# Reading a Mixed Surface: Greasy Patches, Charged Edges and a Small Helical Binder

Some protein surfaces are easy to describe: a greasy patch wants grease, a charged patch wants the opposite charge. This one is both at once. Aromatic and aliphatic side chains lie beside acids and bases, and the charges come in both signs, sometimes close together. A binder has to cover the hydrophobic part while giving each nearby charge a suitable partner.

The target is a 4'-phosphopantetheinyl transferase superfamily protein from Alicyclobacillus. Enzymes of this family attach the phosphopantetheine arm of coenzyme A to carrier proteins. The binder is a 75-residue helical minibinder. Every structure and every binding effect described here is a computer prediction, not a laboratory measurement.

Target sequence: MELYIMDNYDPHIHRTQGIVPIVFRNFYGQDVSLEKLPAGKPKIRESLGFDFNISHADKMMICGVTRHGMIGVDIEKVTNIDVSIASEFLTHEERHFLMRNGNGNVDDFFRLWTLKEAFVKAIGTGITDDLKAIQFDESVLHQASFSLKEWHFRTLMLGNYRVSICTSEPQDELRFIPLAL

Starting binder sequence: DLQLARMLFVHFLRPVMSEEDAHLRFDELVRDYLASGDVEAVVRRYFEAARGPASEEHVRRAVEILLRAVERARR

Here is the predicted structure of the unmutated complex.
């Protein structure tokens, strides 16, 4: 499984319709086009057995690609947001262990948020608006890699950005590939 | 505190627009809010323009998210 990383993301230059075909040609030898969907997860039109997902925050863009099942990715810049407001979208148990010691830890919040977003994006079917559809245990606050039911998760920091990945199948090694575009 | 508002906006509008488009729409929305000062009117105009088959729940949540962000920015 590959994670392509751009650290000079500019939304006026770097559009998904332009970037994804370049990634597939350069790294997989495949000419692809994207379905023009009004909403939801962008999809490759060609049936090639790949899945991909894109996320960006501030100047960072990531593109995850797998040959085995579905993938969702999410990236957020870790900043001092008001965790008490954001935690309203977590499950009751997650809110409880996140807020146990007062205002909640922002790094723990961004870990939970990006894990949930990666899950929602991996299922990719429009049943995507309920962050409470998956319940994480407090143990995920200390794990970089874990499984929950059939879903496989990885989470890491890239500088001050939290990145999470969810796949529907077990994956081989995660390779990080810089994009210079 | 616009980052939290953006995160929530992009999440809740995913069923009705691409994530990429939601980010661009959020930027337009913030710009128009700073110019007019009427958060609710701006959100309603942009949500209606973005449409597709958006539910009233998605509209209500987007309005709530932006109003909370604006309220906190004024403190």
């Amino acid at each position: 499984m590959e994670l392509y990383i751009m650290d000079n993301y500019d939304p006026h230059i770097h559009r998904t319709q332009g970037i994804v075909p370049i990634v597939f040609r350069n790294f997989y030898g495949q000419d692809v086009s994207l379905e023009k969907l009004p909403a939801g997860k962008p999809k490759i039109r060609e049936s090639l057995g790949f899945d991909f997902n894109i996320s960006h925050a501030d100047k960072m863009m990531i593109c995850g690609v797998t040959r085995h099942g579905m993938i969702g990715v999410d990236i957020e810049k870790v900043t001092n947001i008001d965790v008490s407001i954001a935690s309203e979208f977590l499950t009751h148990e997650e809110r409880h262990f996140l807020m146990r010691n007062g205002n909640g830890n922002v790094d723990d919040f961004f870990r939970l948020w990006t894990l949930k977003e990666a899950f929602v994006k991996a299922i990719g079917t429009g049943i995507t608006d309920d962050l409470k559809a998956i319940q994480f245990d407090e143990s995920v606050l200390h794990q970089a890699s874990f499984s929950l039911k059939e879903w496989h998760f990885r989470t890491l920091m890239l500088g001050n950005y939290r990145v999470s990945i969810c796949t529907s199948e077990p994956q081989d090694e995660l390779r990080f590939i810089p994009l210079a575009l | 505190d616009l980052q939290l508002a953006r995160m929530l906006f992009v999440h809740f509008l995913r069923p009705v627009m691409s994530e990429e488009d939601a980010h661009l729409r959020f930027d337009e929305l913030v710009r128009d809010y700073l110019a007019s000062g009427d958060v609710e009117a701006v959100v309603r105009r942009y949500f209606e323009a973005a449409r597709g088959p958006a539910s009233e729940e998605h509209v209500r949540r987007a309005v709530e998210i932006l109003l909370r962000a604006v309220e906190r920015a004024r403190r």

In the starting model, the binder's helix 1 does most of the touching. Its M7 and L8 sit among the target's F89, F109, F110 and W113, while its R14 reaches the target's E117 and K121. Helix 2 adds E19 and E20, near the target's K121 and R15. Each mutant below is compared with the working design, the best one so far.

## Helix 1 over the aromatic patch

Q: L8 lies on helix 1 against the target's F89 and W113. What happens when L8A trims it to a small methyl group?

A: The mutation is predicted to be neutral, and the working design stays as it was. A8 still rests on F89 but loses W113, and the binder's H11 loses its packing against E117. Perhaps the remaining contact with F89 is enough here.

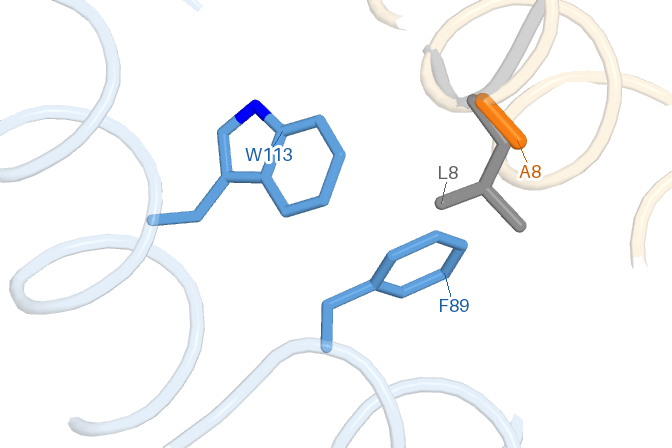
L8A beside the target's F89 and W113, with the old side chain in gray, the new one in orange and the target's residues in blue. These views use one predicted model apiece and draw its polar contacts as dashes; the discussion ignores those that don't recur across predictions.

Q: One turn further along helix 1, F12 stacks its ring against the target's F89. Does F12G, which removes the whole side chain, matter?

A: Predicted affinity hardly moves, so F12 stays. G12 has no lasting contact with the target, which suggests that this aromatic contact contributes little to the prediction.

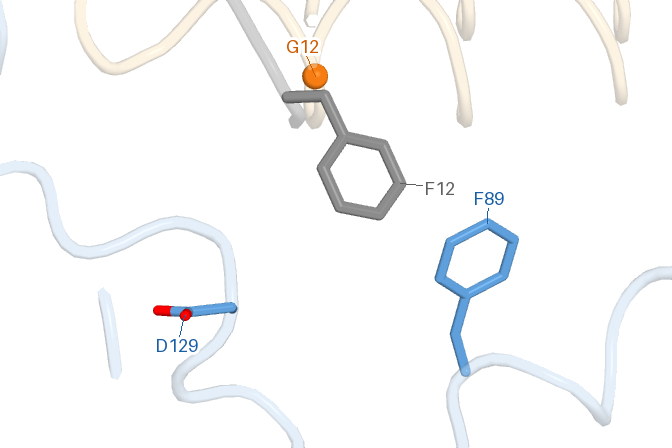
F12G near the target's F89 and D129.

Q: The next mutant, L4E/F12E/P15R, puts charge at three points on helix 1. L4 sits against the target's I81 and A86, F12 against F89, and P15 against D129. Can charged side chains replace these contacts?

A: The modelled interaction is about as strong as before, and none of the three is kept. E4 lies along V83, I85 and A86 and hydrogen-bonds to the backbone of I85 and A86. E12 touches nothing lasting, while R15 hydrogen-bonds to the backbone of D129. New polar contacts may offset lost hydrophobic ones, but the three effects can't be separated.

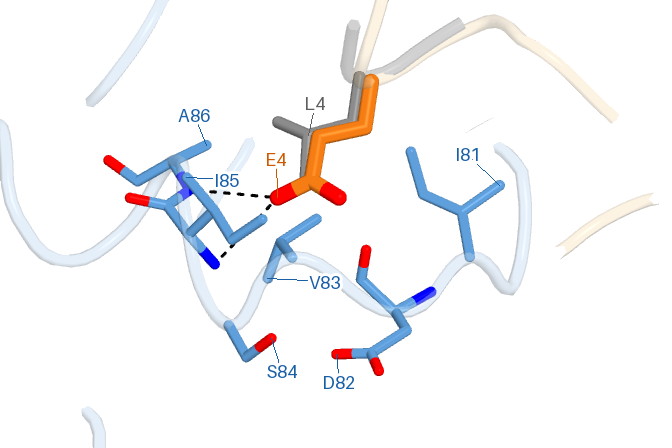
L4E near the target's I81, D82, V83, S84, I85 and A86.

## The charged rim of the site

Q: E19 on helix 2 forms a salt bridge with the target's K121, although the target's acidic D74 is also close. The mutant E19F/R61L/R72F replaces it with an aromatic ring and changes two arginines on helix 4: R61, which lightly touches F89, and R72, which has no lasting contact. Is the trade worthwhile?

A: This mutant is predicted to bind more weakly, and the working design is unchanged. F19 only brushes K121, and neither L61 nor F72 holds a target contact. Losing the salt bridge to K121 is a plausible cause, though three mutations share the result.

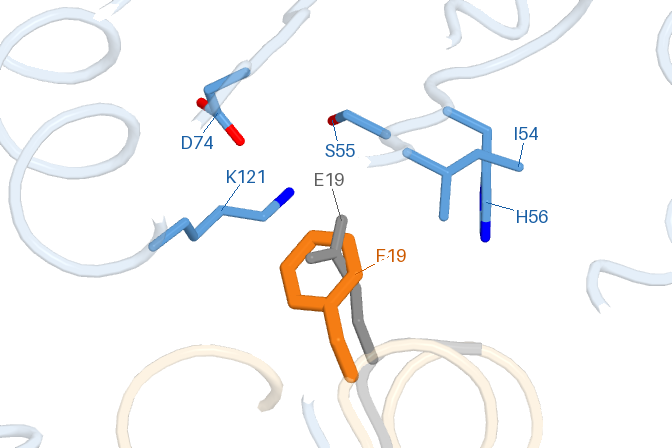
E19F near the target's I54, S55, H56, D74 and K121.

Q: Near the start of helix 1, Q3 hydrogen-bonds to the backbone of the target's K77 and to T79, and also packs against T79. What does the shorter Q3S do?

A: It is predicted to be neutral, so Q3 remains. S3 keeps only a light touch on T79, while the binder's E19 gains a hydrogen bond to S55. The hydrogen bonds of Q3 seem to add little to the prediction.

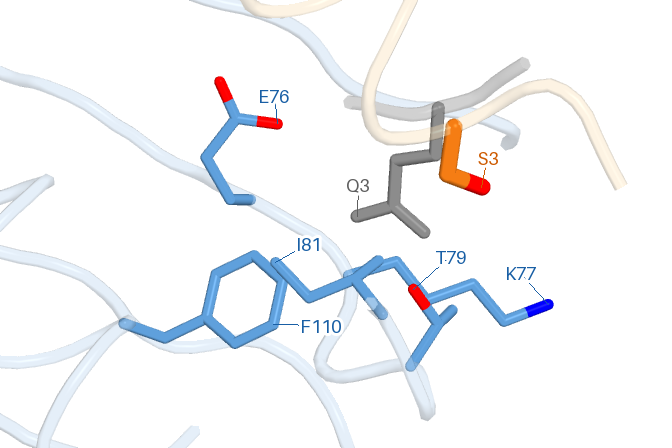
Q3S near the target's E76, K77, T79, I81 and F110.

Q: R72, near the end of helix 4, has no lasting contact with the target. Could R72K, which keeps the positive charge, find one?

A: It does, yet predicted affinity stays level and R72 is retained. K72 forms a salt bridge with the target's D82. One added charge pair at this spot is apparently not enough to shift the prediction.

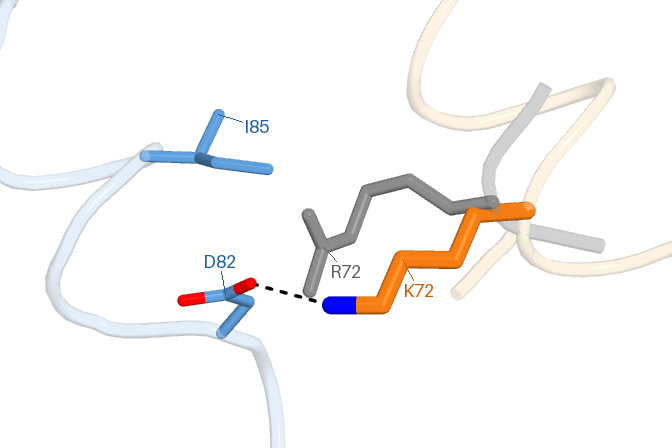
R72K near the target's D82 and I85.

## Where helix 1 meets E117 and K121

Q: R14 makes a salt bridge with the target's E117, lies along K121, and shares a backbone-to-backbone hydrogen bond with G40. The mutant M7L/R14Y/E20Q changes it along with M7, which sits among E76, F109, F110 and W113, and E20, which packs against the target's R15 and hydrogen-bonds to the backbone of T16. Can neutral side chains do these jobs?

A: Predicted affinity decreases, and none of the mutations is carried forward. Y14 keeps the G40 backbone bond and touches G40, K41 and K121, but has no salt bridge to E117. L7 loses F109. Q20 gains hydrogen bonds to Y9 and to the backbone of H14, yet the sum is worse. Lost charge pairing may be part of it, but the mutant can't assign blame.

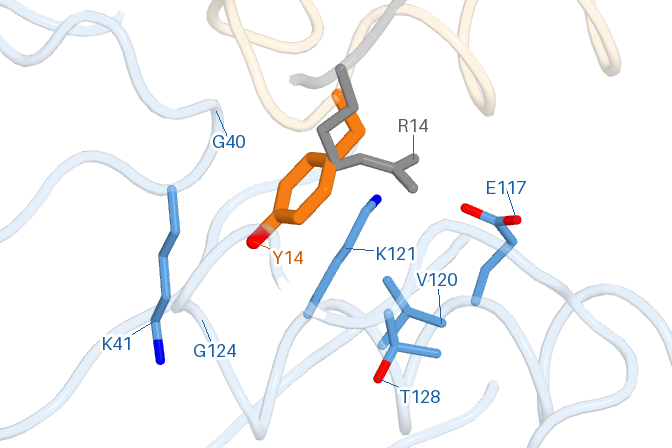
R14Y near the target's G40, K41, E117, V120, K121, G124 and T128.

Q: With E117 and K121 side by side, R14 could instead be an acid that pairs with the lysine. R14E/E20M/R61L tries this, while also replacing E20, the partner of R15 and T16, and R61, which grazes F89. Which neighbor matters more?

A: The modelled interaction gets much weaker, and the working design stands. E14 does form a salt bridge with K121, but it also sits near the like-charged E117. M20 still packs against the target's R15 without the hydrogen bond to T16, and L61 packs against F89. Repulsion from E117 is a likely contributor, not an isolated one.

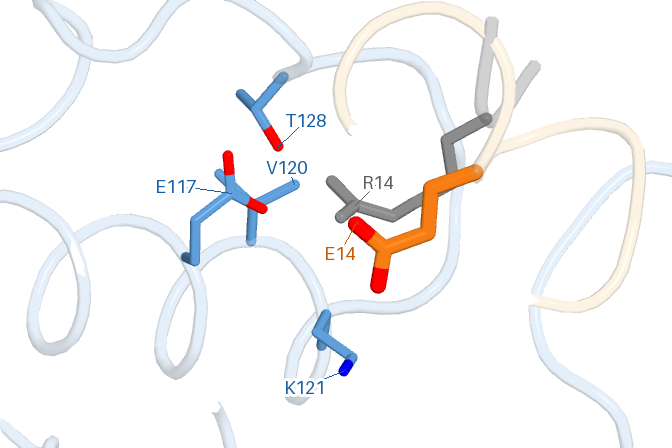
R14E near the target's E117, V120, K121 and T128.

Q: P15 follows R14 at the end of helix 1 and sits against the target's D129. What if P15G leaves no side chain there?

A: The change is predicted to make no real difference, and P15 is kept. G15 merely grazes P38, A39 and G126. Nearby, the binder's H11 hydrogen-bonds to the backbone of T128 and F12 packs against T128, which may make up for what is lost.

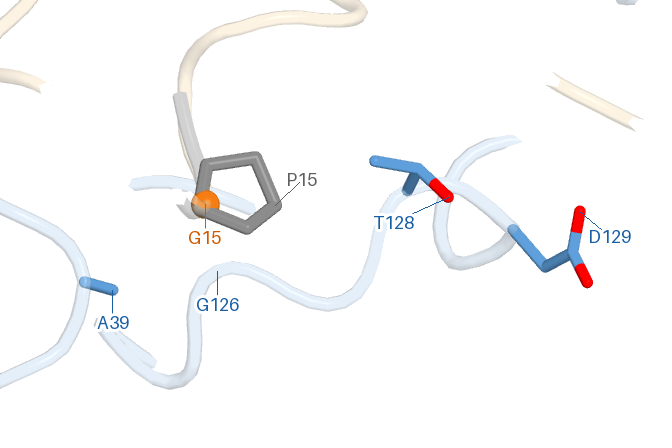
P15G near the target's A39, G126, T128 and D129.

## Beyond the contact surface, and back to its edge

Q: L34 lies on helix 2, away from the target, and makes no lasting contact. Can L34R affect binding from there?

A: It is predicted to strengthen binding, and L34R joins the working design. R34 makes no lasting target contact either, so the contacts do not explain the gain.

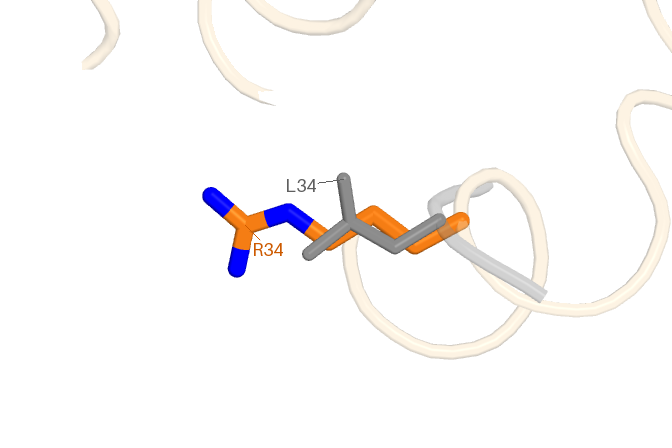
L34R, which has no target residue close enough to be drawn.

Q: In the updated working design, P15 only skims the target's A39. What does P15R do on its own, with a long, positively charged side chain near D129?

A: This mutant is predicted to bind more tightly, and P15R is carried forward. R15 of the binder lightly touches A39 and D129, while F12 gives up its contact with F89. A positive charge near the acidic D129 is a reasonable explanation, though the contact is slight.

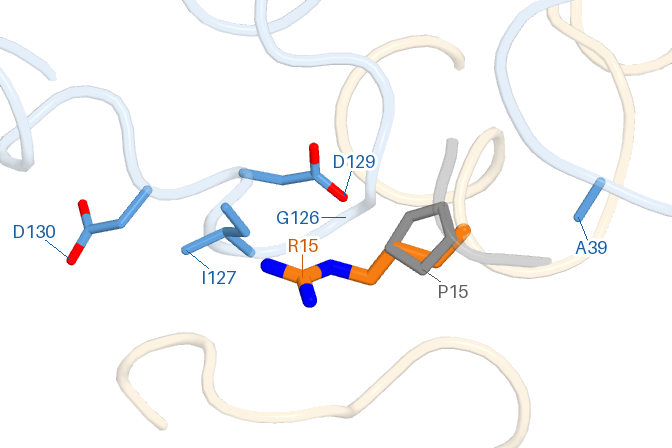
P15R near the target's A39, G126, I127, D129 and D130.

Q: E20 on helix 2 packs against the target's R15 and hydrogen-bonds to the backbone of T16. E20A removes both the charge and the hydrogen-bonding group. How much does that cost?

A: The mutation is predicted to be deleterious, and E20 stays. A20 has only a glancing contact with H56. L4 and F12 gain hydrophobic contacts, but H58 and R61 lose theirs with F89. The loss of an acid facing the target's R15 probably contributes.

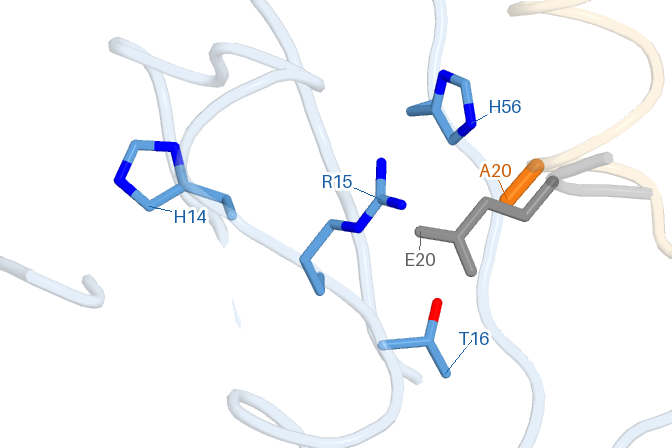
E20A near the target's H14, R15, T16 and H56.

Q: The mutant D27E/A50L/E56P changes helix 2, helix 3 and helix 4 at once. None of the three original residues holds a lasting target contact. Can they matter together?

A: Predicted affinity increases, and all three mutations enter the working design. E27, one carbon longer than D27, now lightly touches P11 and H12; L50 and P56 touch nothing lasting. The contacts offer little explanation, and the gain can't be credited to any one of them.

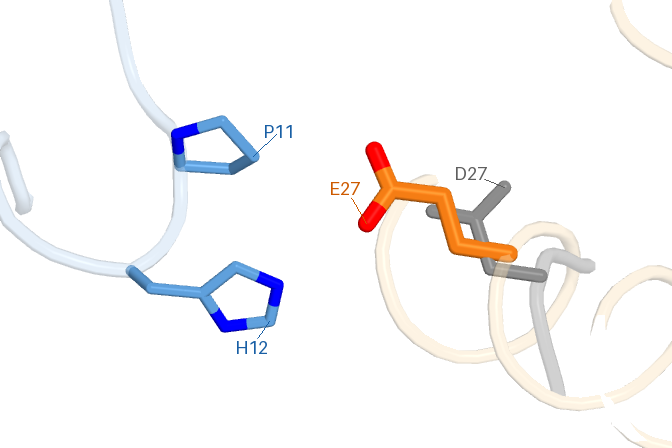
D27E near the target's P11 and H12.

## The charge network up close

Q: H11 on helix 1 sits against the target's W113, E117 and L131 and hydrogen-bonds to E117. H11R/E19D/V30L adds positive charge there, shortens E19, the salt-bridge partner of K121, and enlarges V30, which has no lasting contact. Does the extra charge help?

A: The mutant is predicted to bind far more weakly, and nothing is kept. R11 forms salt bridges with both E117 and D129, but D19 only skims K121, and the binder's R6 loses its salt bridge with E76. These losses may outweigh the new pairs; the individual shares are unknown.

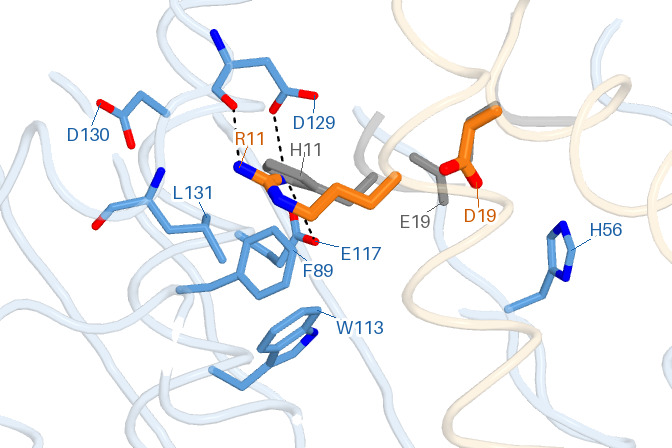
H11R and E19D near the target's H56, F89, W113, E117, D129, D130 and L131.

Q: R6 on helix 1 forms a salt bridge with the target's E76. With aromatic residues nearby, could R6F do better?

A: The modelled interaction becomes much weaker, so R6 remains. F6 finds no lasting contact at all. The binder's R15 gains a salt bridge with D129 and its D21 gains one with the target's R15, but the result is still poor. Leaving the acidic E76 without its positive partner is the likely problem.

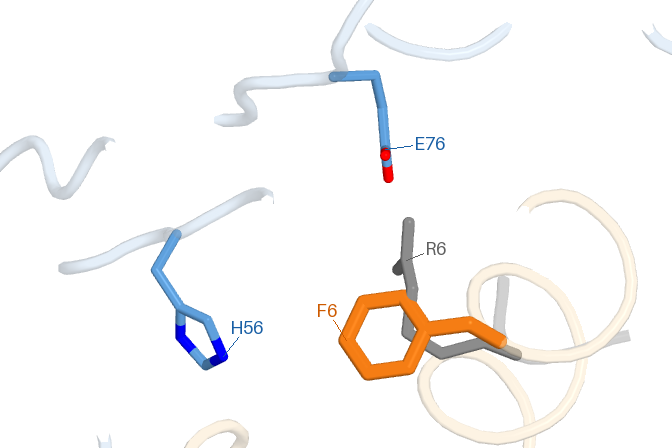
R6F near the target's H56 and E76.

Q: The binder's R15 makes only light contacts with the target's A39, G126, D129 and D130. Would R15F, with a bulky ring, grip better?

A: It is predicted to weaken binding, and R15 is kept. F15 actually packs more firmly, against G126, T128 and D129, while R14 loses its packing on K121. A positive charge seems to suit this acidic corner better than an aromatic ring.

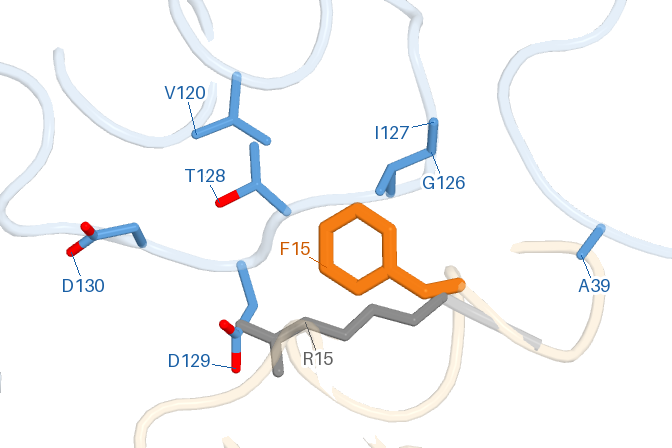
R15F near the target's A39, V120, G126, I127, T128, D129 and D130.

Q: E19 pairs with the target's K121 but sits near the like-charged D74. Does E19S, a small neutral residue, relieve more than it loses?

A: Binding is predicted to weaken greatly, and E19 stays. S19 has no lasting contact, and R14 also loses its packing on K121. Here the pairing with K121 appears to outweigh any repulsion from D74.

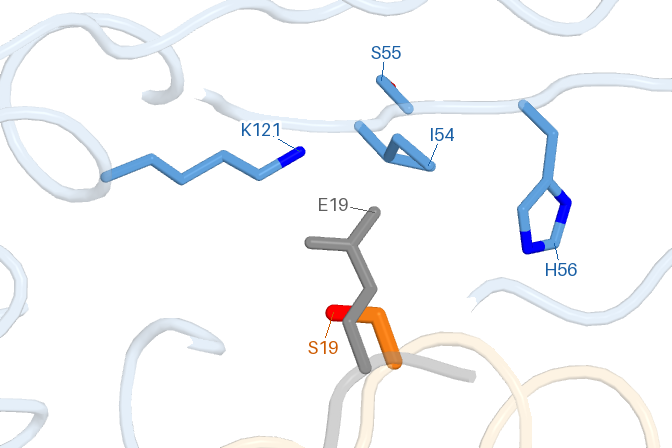
E19S near the target's I54, S55, H56 and K121.

Q: R14 pairs with E117 and lies along K121. R14L, tested alone, keeps some bulk but drops the charge. Is bulk enough?

A: It is predicted to be strongly deleterious, and R14 is retained. L14 still packs against K121, and E19 gains contact with S55, but the salt bridge to E117 is gone. That loss is the most likely reason.

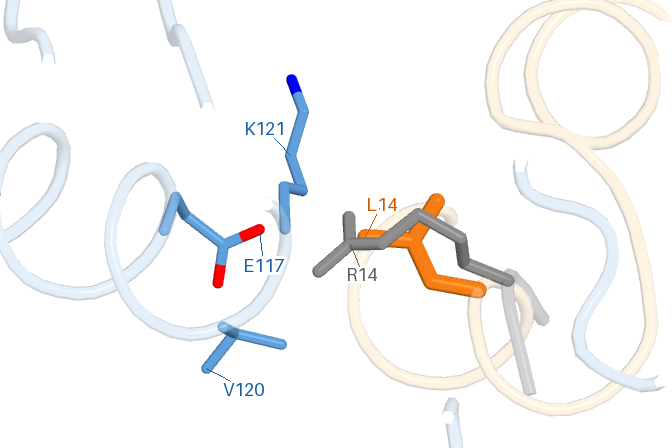
R14L near the target's E117, V120 and K121.

## The assembled interface

The overall best is the working design with L34R, P15R and D27E/A50L/E56P. It is predicted to bind far more strongly than the start; whether it binds in reality is unknown.

Final binder sequence: DLQLARMLFVHFLRRVMSEEDAHLRFEELVRDYRASGDVEAVVRRYFEALRGPASPEHVRRAVEILLRAVERARR

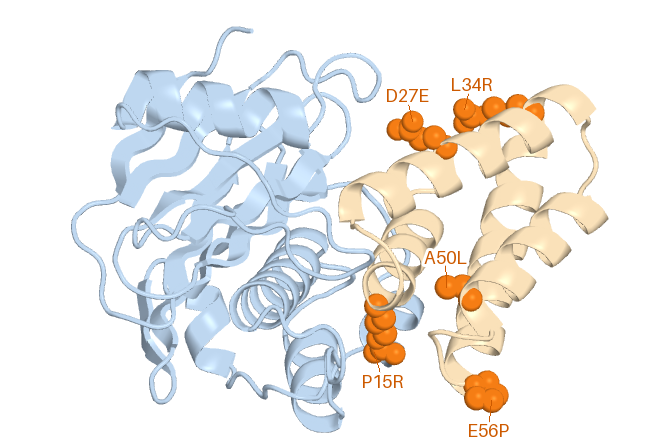
The whole final complex, with the target in pale blue, the binder in pale orange and the side chains that differ from the start as orange spheres.

## What this target wants from a binder

The predictions favor a binder whose charges match the target's one by one. On helix 1, they favor a positive side chain at position 6 to face E76, and arginine at position 14 to pair with E117. Leucine at 14 is predicted to be costly by itself, and the mutants carrying tyrosine or glutamate there also do worse, though in company. Position 15 tolerates proline or glycine, but arginine near D129 is favored over both proline and phenylalanine when tested alone.

On helix 2, position 19 wants a glutamate that reaches K121. Serine is clearly unfavorable, and aspartate and phenylalanine appear only in mutants that do worse. Position 20 favors glutamate, near the target's R15 and T16, over alanine; glutamine and methionine were tried only in combination.

The hydrophobic side chains are less clear-cut. M7 has the broadest contact with the aromatic patch, but it was never changed alone. L8 and F12 can each be cut back with little predicted cost, as can the polar Q3. That doesn't show that the patch could go uncovered, only that no one of these three is essential.

What to avoid, then, is swapping a paired charge for grease, placing an acid beside E117, or judging a mutation by its number of new contacts. Some gains also come from positions with little or no target contact, such as L34R, and the modelled contacts leave those unexplained.